A binder for this site on a Betaproteobacteria DUF4404 family protein must fit a largely helical surface where acidic and basic side chains lie among small and hydrophobic ones. The chemical problem is to cover nonpolar patches without burying charges unpaired. The binder is an antibody Fv, numbered sequentially along each chain.

Target sequence: MSEPQNSASTGSERKVDLREVERLVTAIEDDLAKVRSGSADVQALRDEVDSLKQLLDSGATTHEPVHDRLRSLHGLLDTLVDDAIQGARYVAEIGRMLGM

Starting design: VH: EVQLQQSGPELVKPGASVKMSCKASGYNFNDFPLHWVKQKPGQGLEWIGYIFAKYNLIKYNEKFKGKATLTSDKSSSTAYMELSSLASEDSAVYYCARKTWEGVLAYWGQGTLVTVSA VL: NIMMTQSPSSLAVSAGEKVTMSCKSSQSLLDSDGNIIYLAWYQQKPGQSPKLLIYWASNRDSGVPDRFTGSGSGTDFTLTISSVQAEDLAVYYCHQYKRGTTFGGGTKLEIK

Modelled complex:
Amino acid sequence: MSEPQNSASTGSERKVDLREVERLVTAIEDDLAKVRSGSADVQALRDEVDSLKQLLDSGATTHEPVHDRLRSLHGLLDTLVDDAIQGARYVAEIGRMLGM
Amino acid sequence: EVQLQQSGPELVKPGASVKMSCKASGYNFNDFPLHWVKQKPGQGLEWIGYIFAKYNLIKYNEKFKGKATLTSDKSSSTAYMELSSLASEDSAVYYCARKTWEGVLAYWGQGTLVTVSA
Amino acid sequence: NIMMTQSPSSLAVSAGEKVTMSCKSSQSLLDSDGNIIYLAWYQQKPGQSPKLLIYWASNRDSGVPDRFTGSGSGTDFTLTISSVQAEDLAVYYCHQYKRGTTFGGGTKLEIK
Repeated sequence: MSEPQNSASTGSERKVDLREVERLVTAIEDDLAKVRSGSADVQALRDEVDSLKQLLDSGATTHEPVHDRLRSLHGLLDTLVDDAIQGARYVAEIGRMLGM
Repeated sequence: EVQLQQSGPELVKPGASVKMSCKASGYNFNDFPLHWVKQKPGQGLEWIGYIFAKYNLIKYNEKFKGKATLTSDKSSSTAYMELSSLASEDSAVYYCARKTWEGVLAYWGQGTLVTVSA
Repeated sequence: NIMMTQSPSSLAVSAGEKVTMSCKSSQSLLDSDGNIIYLAWYQQKPGQSPKLLIYWASNRDSGVPDRFTGSGSGTDFTLTISSVQAEDLAVYYCHQYKRGTTFGGGTKLEIK
């Protein structure tokens, strides 16, 4: 009661618009279809996008697992440098969704 | 509040190695990559690389491959950088830094001064 | 990669004067939708770590005095200090974060 949440992230419990998340996933998938690299960072991004897509398709829509996936995607997109992937745009978009 | 606390200054001889630390607090260490930046005395800022502990992803500026080695310890929320085969051009302040959600480097450690002296 | 060029490398002014300094990028820092500009300005006082002043080219970070103004778009950017104070003695860096991470060479501001 006297201390703020120990989590480093502010806004971690904000509810997100799942339709916006679905559009984000589709956009990232479209970019990834253009990437030929098998590098570890691209593969980690593919895996996280697949995980988020599977979560959304399941219909079990608690916000905490979606927030976790979005934080992971944000970190990966922020580090990735690839001409086919609009990383900086997606980073800004996810930050807005998480209430940053 | 996000804080990055770096280890103290190092005075080392040419040819030696040094390992410095950056302890993160006020956020989940796994959620953000941690960046390292070099600044020689009176000179500008030069990006060294990052470590993203959650995925064990490490990327280096090509200039620093073979010079810098990045590691981390998730349990203590601490990132490390080791500099090998030290020479006078390695004398600098080394910062760790983290980006905001908007992607800008806003959180900086206080820096670790490395002085390479014969 | 996107190269960043700052000018002048140094300047000296009296307190209360207005200063401007320039940052240029080798490629546009504007988002493909034209809404976001991936440029930041940092202040580094002697003996201190860099401090974020401005992000998205013109947005002041929390706690930054309103005498600091960022402007520009595309490839040409300006930091303006409307009435320089003694505590503004620092080197100022621009930073692009559209593609990777690149810093300008800095502009040293002296107060005299």

All structures and outcomes come from computing and comparing predicted interfaces, not from measurement.

The first mutant carries heavy-chain P33L in CDR-H1, where proline rests against target T79. The swap likely makes the Fv a tighter binder than the starting design, and this mutant becomes the parent sequence. Leucine keeps T79 and reaches target G75 and D78, probably filling space along the helix that proline leaves open.

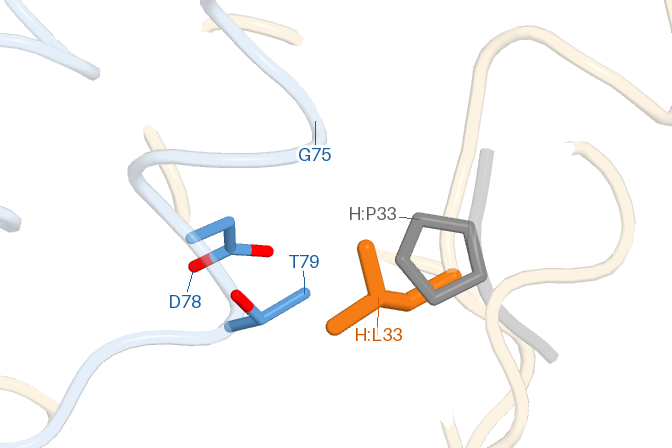
Heavy-chain P33L is shown with the old side chain gray, the new one orange, and target G75, D78 and T79 blue. The close-ups each come from a single predicted structure, whose polar contacts are dashed; the text counts only contacts that most of the models share.

The next mutant combines heavy-chain L33V, F52L and L57V. Alongside the L33 contacts, F52 in CDR-H2 covers target G75, L76 and T79, and L57 meets target A40 and D41. With these swaps, the target is predicted to find the Fv a much looser partner. V33 retains only D78, V57 moves to T79, and L52 keeps the ring's partners. Smaller side chains probably pack less fully, though no single swap can be blamed.

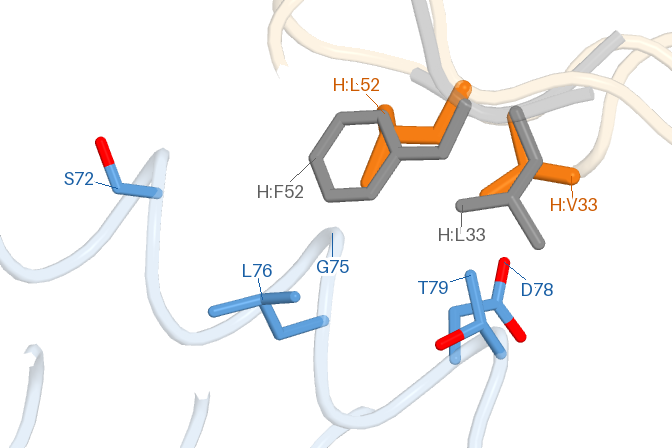
Heavy-chain F52L and L33V are shown with target G75, L76, D78 and T79.

Heavy-chain F52E puts an acid in place of the ring over target G75, L76 and T79. Binding is likely to be far poorer. The mutant cannot be placed reliably, so its contacts are unknown, but burying a charge on this mostly nonpolar patch is plausibly costly.

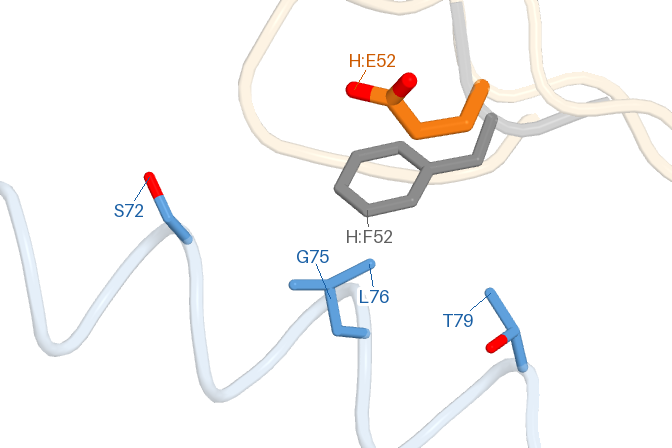
Heavy-chain F52E is laid onto the parent's pose beside target S72, G75, L76 and T79.

Heavy-chain T100E changes a CDR-H3 threonine that only grazes target H74. In the model, this appears to leave the Fv much worse at binding. No dependable pose emerges, so contacts do not explain the loss.

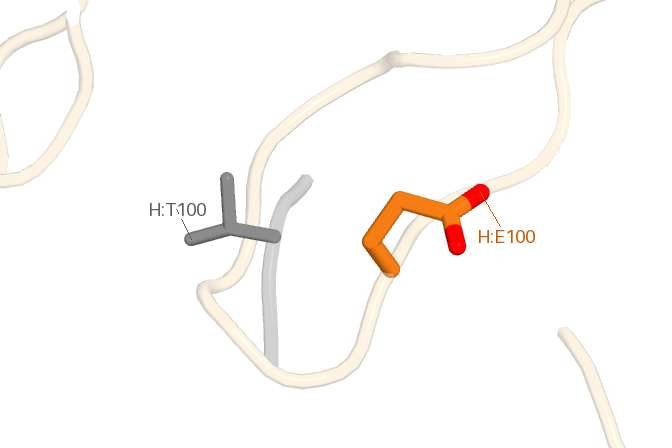
Heavy-chain T100E is shown with no target residue near enough to draw.

Another mutant joins heavy-chain L33P and K54A with light-chain R99L. L33 covers target G75, D78 and T79, while K54 hydrogen-bonds to target S72 near the like-charged target R69. Light-chain R99 lies against target V81 and forms a salt bridge with target D83. Evaluated together, the swaps are predicted to hurt binding. P33 keeps only T79, A54 has no stable partner, and L99 retains V81 without the salt bridge. Undoing the earlier leucine gain probably contributes, but the other effects are not isolated.

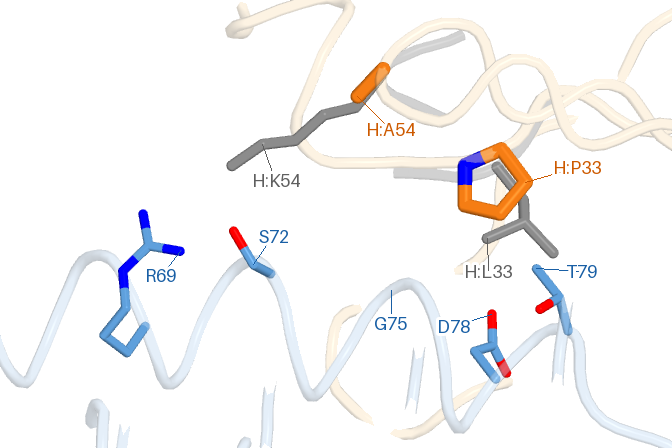
Heavy-chain L33P and K54A are shown with target R69, S72, G75, D78 and T79.

Heavy-chain Y55L replaces a CDR-H2 tyrosine that contacts target A44, E48 and L76 and hydrogen-bonds to E48. The swap likely makes the Fv a far looser binder than the parent sequence. Leucine touches target S72 and L76, and heavy-chain F52 loses L76 and T79. The tyrosine may both reach across to A44 and E48 and help seat the neighbouring ring.

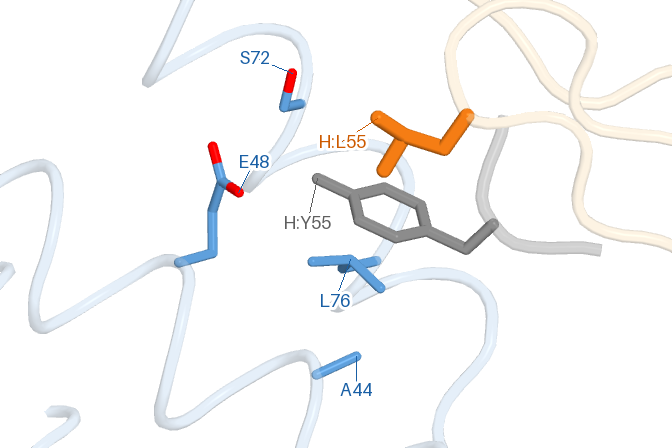
Heavy-chain Y55L is shown with target A44, E48, S72 and L76.

Heavy-chain F52V sets a small, branched side chain where phenylalanine covers target G75, L76 and T79. The target is expected to find this mutant a much looser partner. Its pose is uncertain, but valine may be unable to supply the ring's broad face.

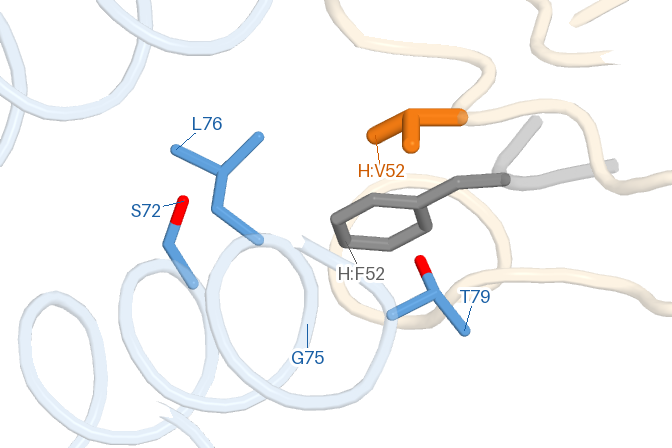
Heavy-chain F52V is shown with target S72, G75, L76 and T79.

Heavy-chain F52Q offers the same three target residues a neutral amide instead of the ring. If this swap is made, binding is likely to be far poorer. Again no reliable pose results, and the outcome suggests that charge alone does not explain the glutamate result.

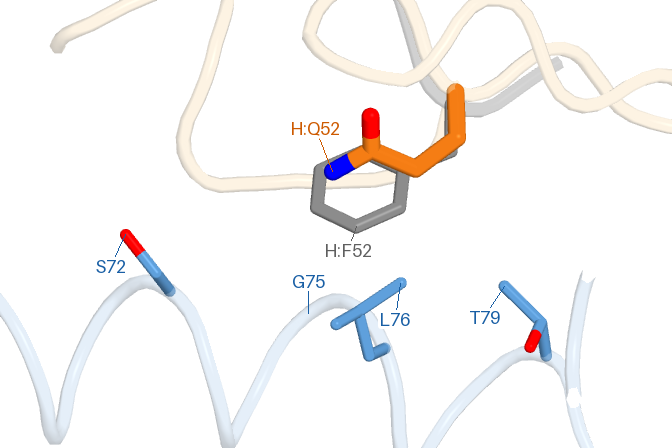
Heavy-chain F52Q is shown with target S72, G75, L76 and T79.

Heavy-chain Y50F, Y55Q and G103A come together. Y50 rests on target T79 and hydrogen-bonds to its backbone, Y55 spans target A44, E48 and L76, and G103 skims target V91. The modelled Fv appears worse at binding. F50 keeps its packing without the hydrogen bond, Q55 holds only L76, and A103 still hardly reaches V91. Losing both tyrosine hydrogen bonds is a plausible cause, although the swaps cannot be separated.

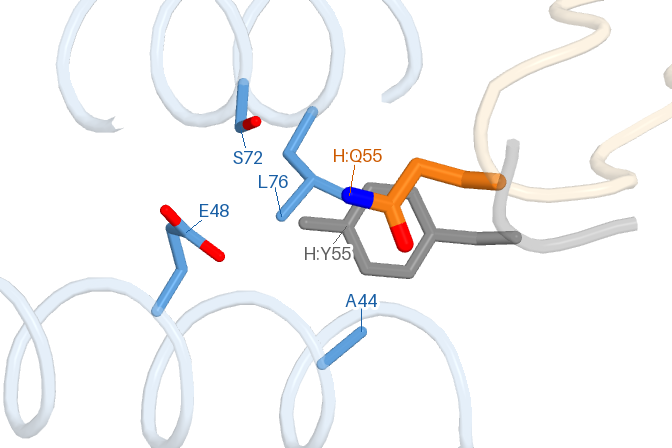
Heavy-chain Y55Q is shown with target A44, E48, S72 and L76.

The next mutant carries heavy-chain D31Q, E102Y and G103M. D31 forms a salt bridge with target R71, E102 brushes target V91, A92 and M100, and G103 brushes V91. The combination is computed to hurt binding greatly. Q31 stays against R71, trading the salt bridge for a hydrogen bond to target D68. Y102 grazes target M1 and S2, and M103 meets target A88 and V91. The pose shifts and several CDR-H2 contacts disappear, perhaps because of the added CDR-H3 bulk, the lost charge pair, or both.

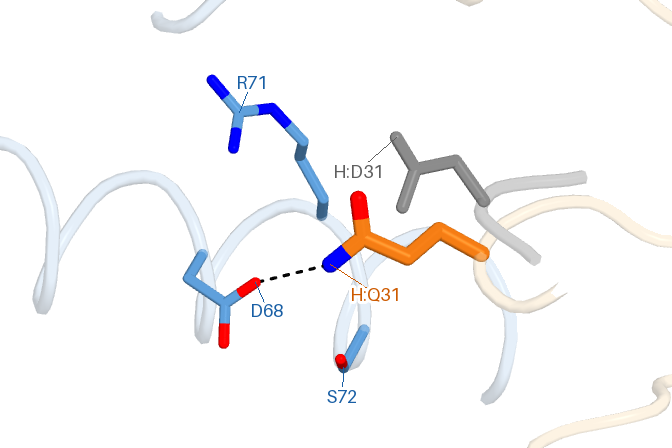
Heavy-chain D31Q is shown with target D68, R71 and S72.

Heavy-chain Y55M substitutes a flexible thioether for the tyrosine on target A44, E48 and L76. It likely makes the Fv a looser binder than the parent sequence. Methionine settles on target S72 and L76, and heavy-chain L57 loses target A40 and D41. Like leucine and glutamine, it misses A44 and E48, suggesting that tyrosine's reach matters.

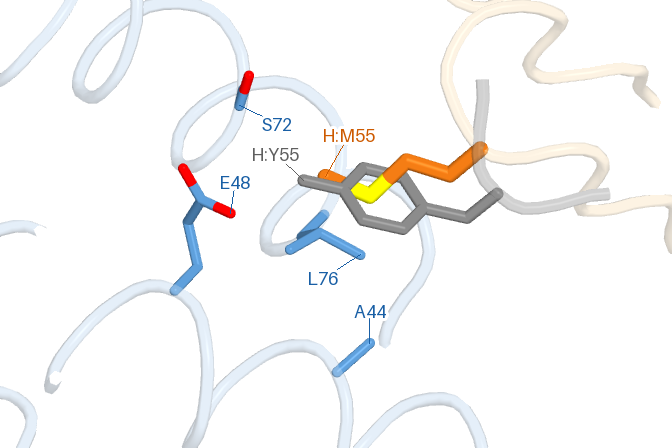
Heavy-chain Y55M is shown with target A44, E48, S72 and L76.

Heavy-chain L57F enlarges the side chain lying against target A40 and D41. The target is predicted to find this an essentially unchanged partner, and the parent sequence stands. Phenylalanine adds target A44 and L76, but heavy-chain Y55 stops packing against target E48, so gain and loss may cancel.

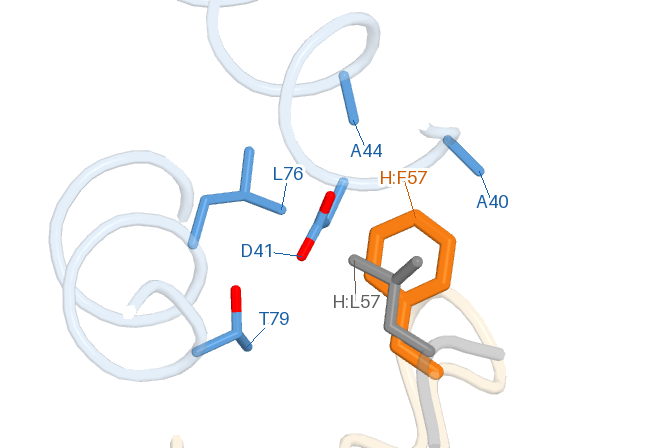
Heavy-chain L57F is shown with target A40, D41, A44 and L76.

Light-chain Y38W alters a CDR-L1 tyrosine that sits on target A88 and hydrogen-bonds to the backbone of target R89. Binding is likely to be better, and the swap joins heavy-chain P33L in the parent sequence. Tryptophan gives up the hydrogen bond but spreads across target A88, R89 and A92. In this background, broader packing appears to outweigh the lost bond.

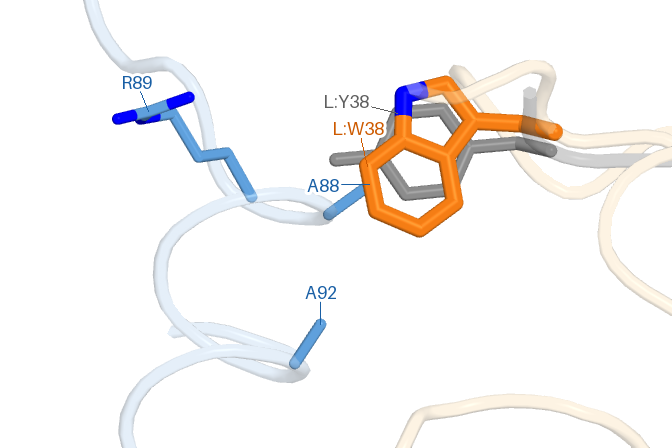
Light-chain Y38W is shown with target A88, R89 and A92.

Heavy-chain F52I exchanges the ring on target G75, L76 and T79 for a branched hydrocarbon. In the model, it appears to leave the Fv far worse at binding. No trustworthy pose is found, and as with valine, hydrophobicity alone seems insufficient.

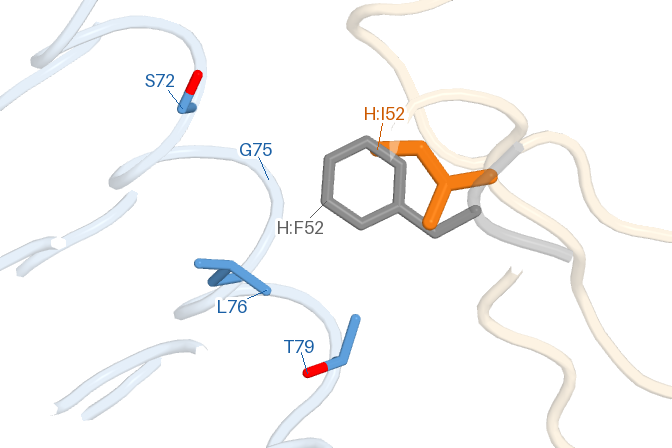
Heavy-chain F52I is laid onto the parent's pose beside target S72, G75, L76 and T79.

Heavy-chain L57I moves the branch point of the side chain touching target A40 and D41. The swap is predicted neither to help nor to hurt binding, and leucine stays. Isoleucine keeps D41 and exchanges A40 for target T79, apparently an even trade.

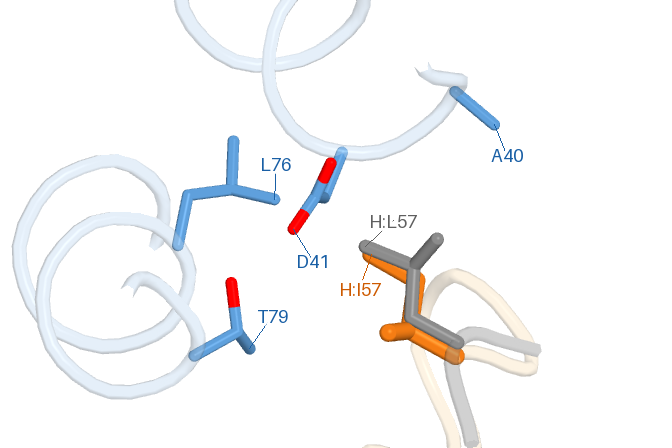
Heavy-chain L57I is shown with target A40, D41, L76 and T79.

Another mutant combines heavy-chain F52Y with light-chain G34S and W38F. F52 covers target G75, L76 and T79, G34 has no lasting contact, and W38 spans target A88, R89 and A92. Together the swaps likely make a tighter binder than the parent sequence, and all three are kept. Heavy-chain Y52 preserves the ring contacts and adds a hydrogen bond to the backbone of target S72. Light-chain S34 grazes target R89 and E93, while light-chain F38 retains only A88. At target Q86, packing by light-chain K98 replaces a hydrogen bond from light-chain S32. The new backbone bond may offset the smaller ring at position 38, but no swap can be credited individually.

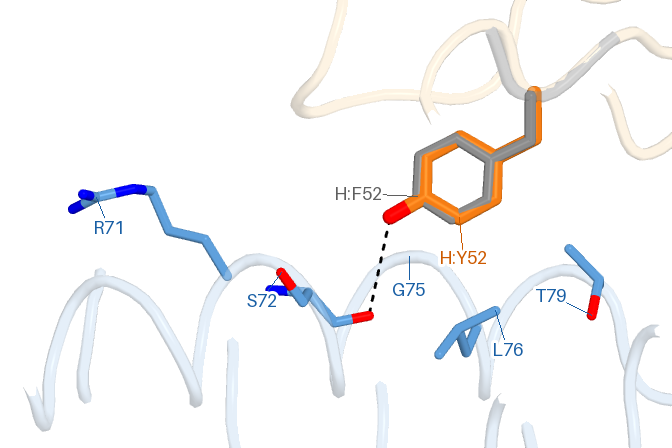
Heavy-chain F52Y is shown with target R71, S72, G75, L76 and T79.

The best design carries heavy-chain P33L and F52Y with light-chain G34S and Y38F. Its interface is modelled with confidence, and it is predicted to bind far better than the starting design.

Final design: VH: EVQLQQSGPELVKPGASVKMSCKASGYNFNDFLLHWVKQKPGQGLEWIGYIYAKYNLIKYNEKFKGKATLTSDKSSSTAYMELSSLASEDSAVYYCARKTWEGVLAYWGQGTLVTVSA VL: NIMMTQSPSSLAVSAGEKVTMSCKSSQSLLDSDSNIIFLAWYQQKPGQSPKLLIYWASNRDSGVPDRFTGSGSGTDFTLTISSVQAEDLAVYYCHQYKRGTTFGGGTKLEIK

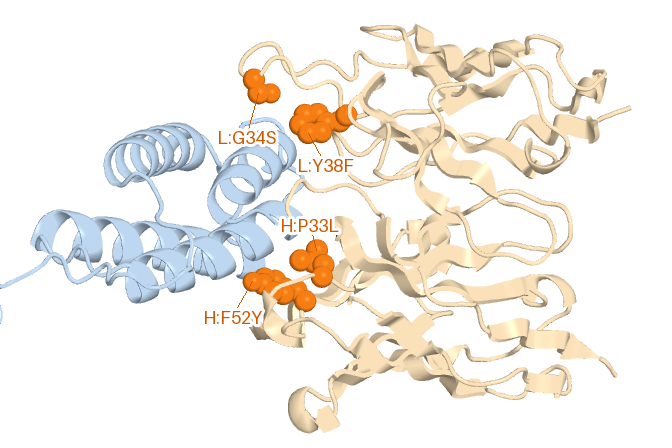
The final complex is shown with the target pale blue, the binder pale orange, and side chains that differ from the start as orange spheres.

The predictions favor close coverage of the target helix around G75, L76 and T79, with leucine at heavy-chain 33 and phenylalanine or tyrosine at heavy-chain 52. They favor tyrosine at heavy-chain 55, reaching target A44 and L76, although its hydrogen bond to target E48 is absent from the final model. Heavy-chain 57 accepts leucine, isoleucine or phenylalanine. Light-chain 38 keeps a ring on target A88, with tryptophan preferred to tyrosine and phenylalanine supported only in combination.

Around this core, the favored designs retain salt bridges from heavy-chain D31 to target R71, heavy-chain K99 to target D78, light-chain D33 to target R89, and light-chain R99 to target D83. They also keep heavy-chain Y50 on target T79 and heavy-chain W101 against target H74, L98 and M100, though none of these residues is tested alone. The predictions argue against non-aromatic side chains at heavy-chain 52 and 55, glutamate at heavy-chain 100, and shrinking several packing residues at once.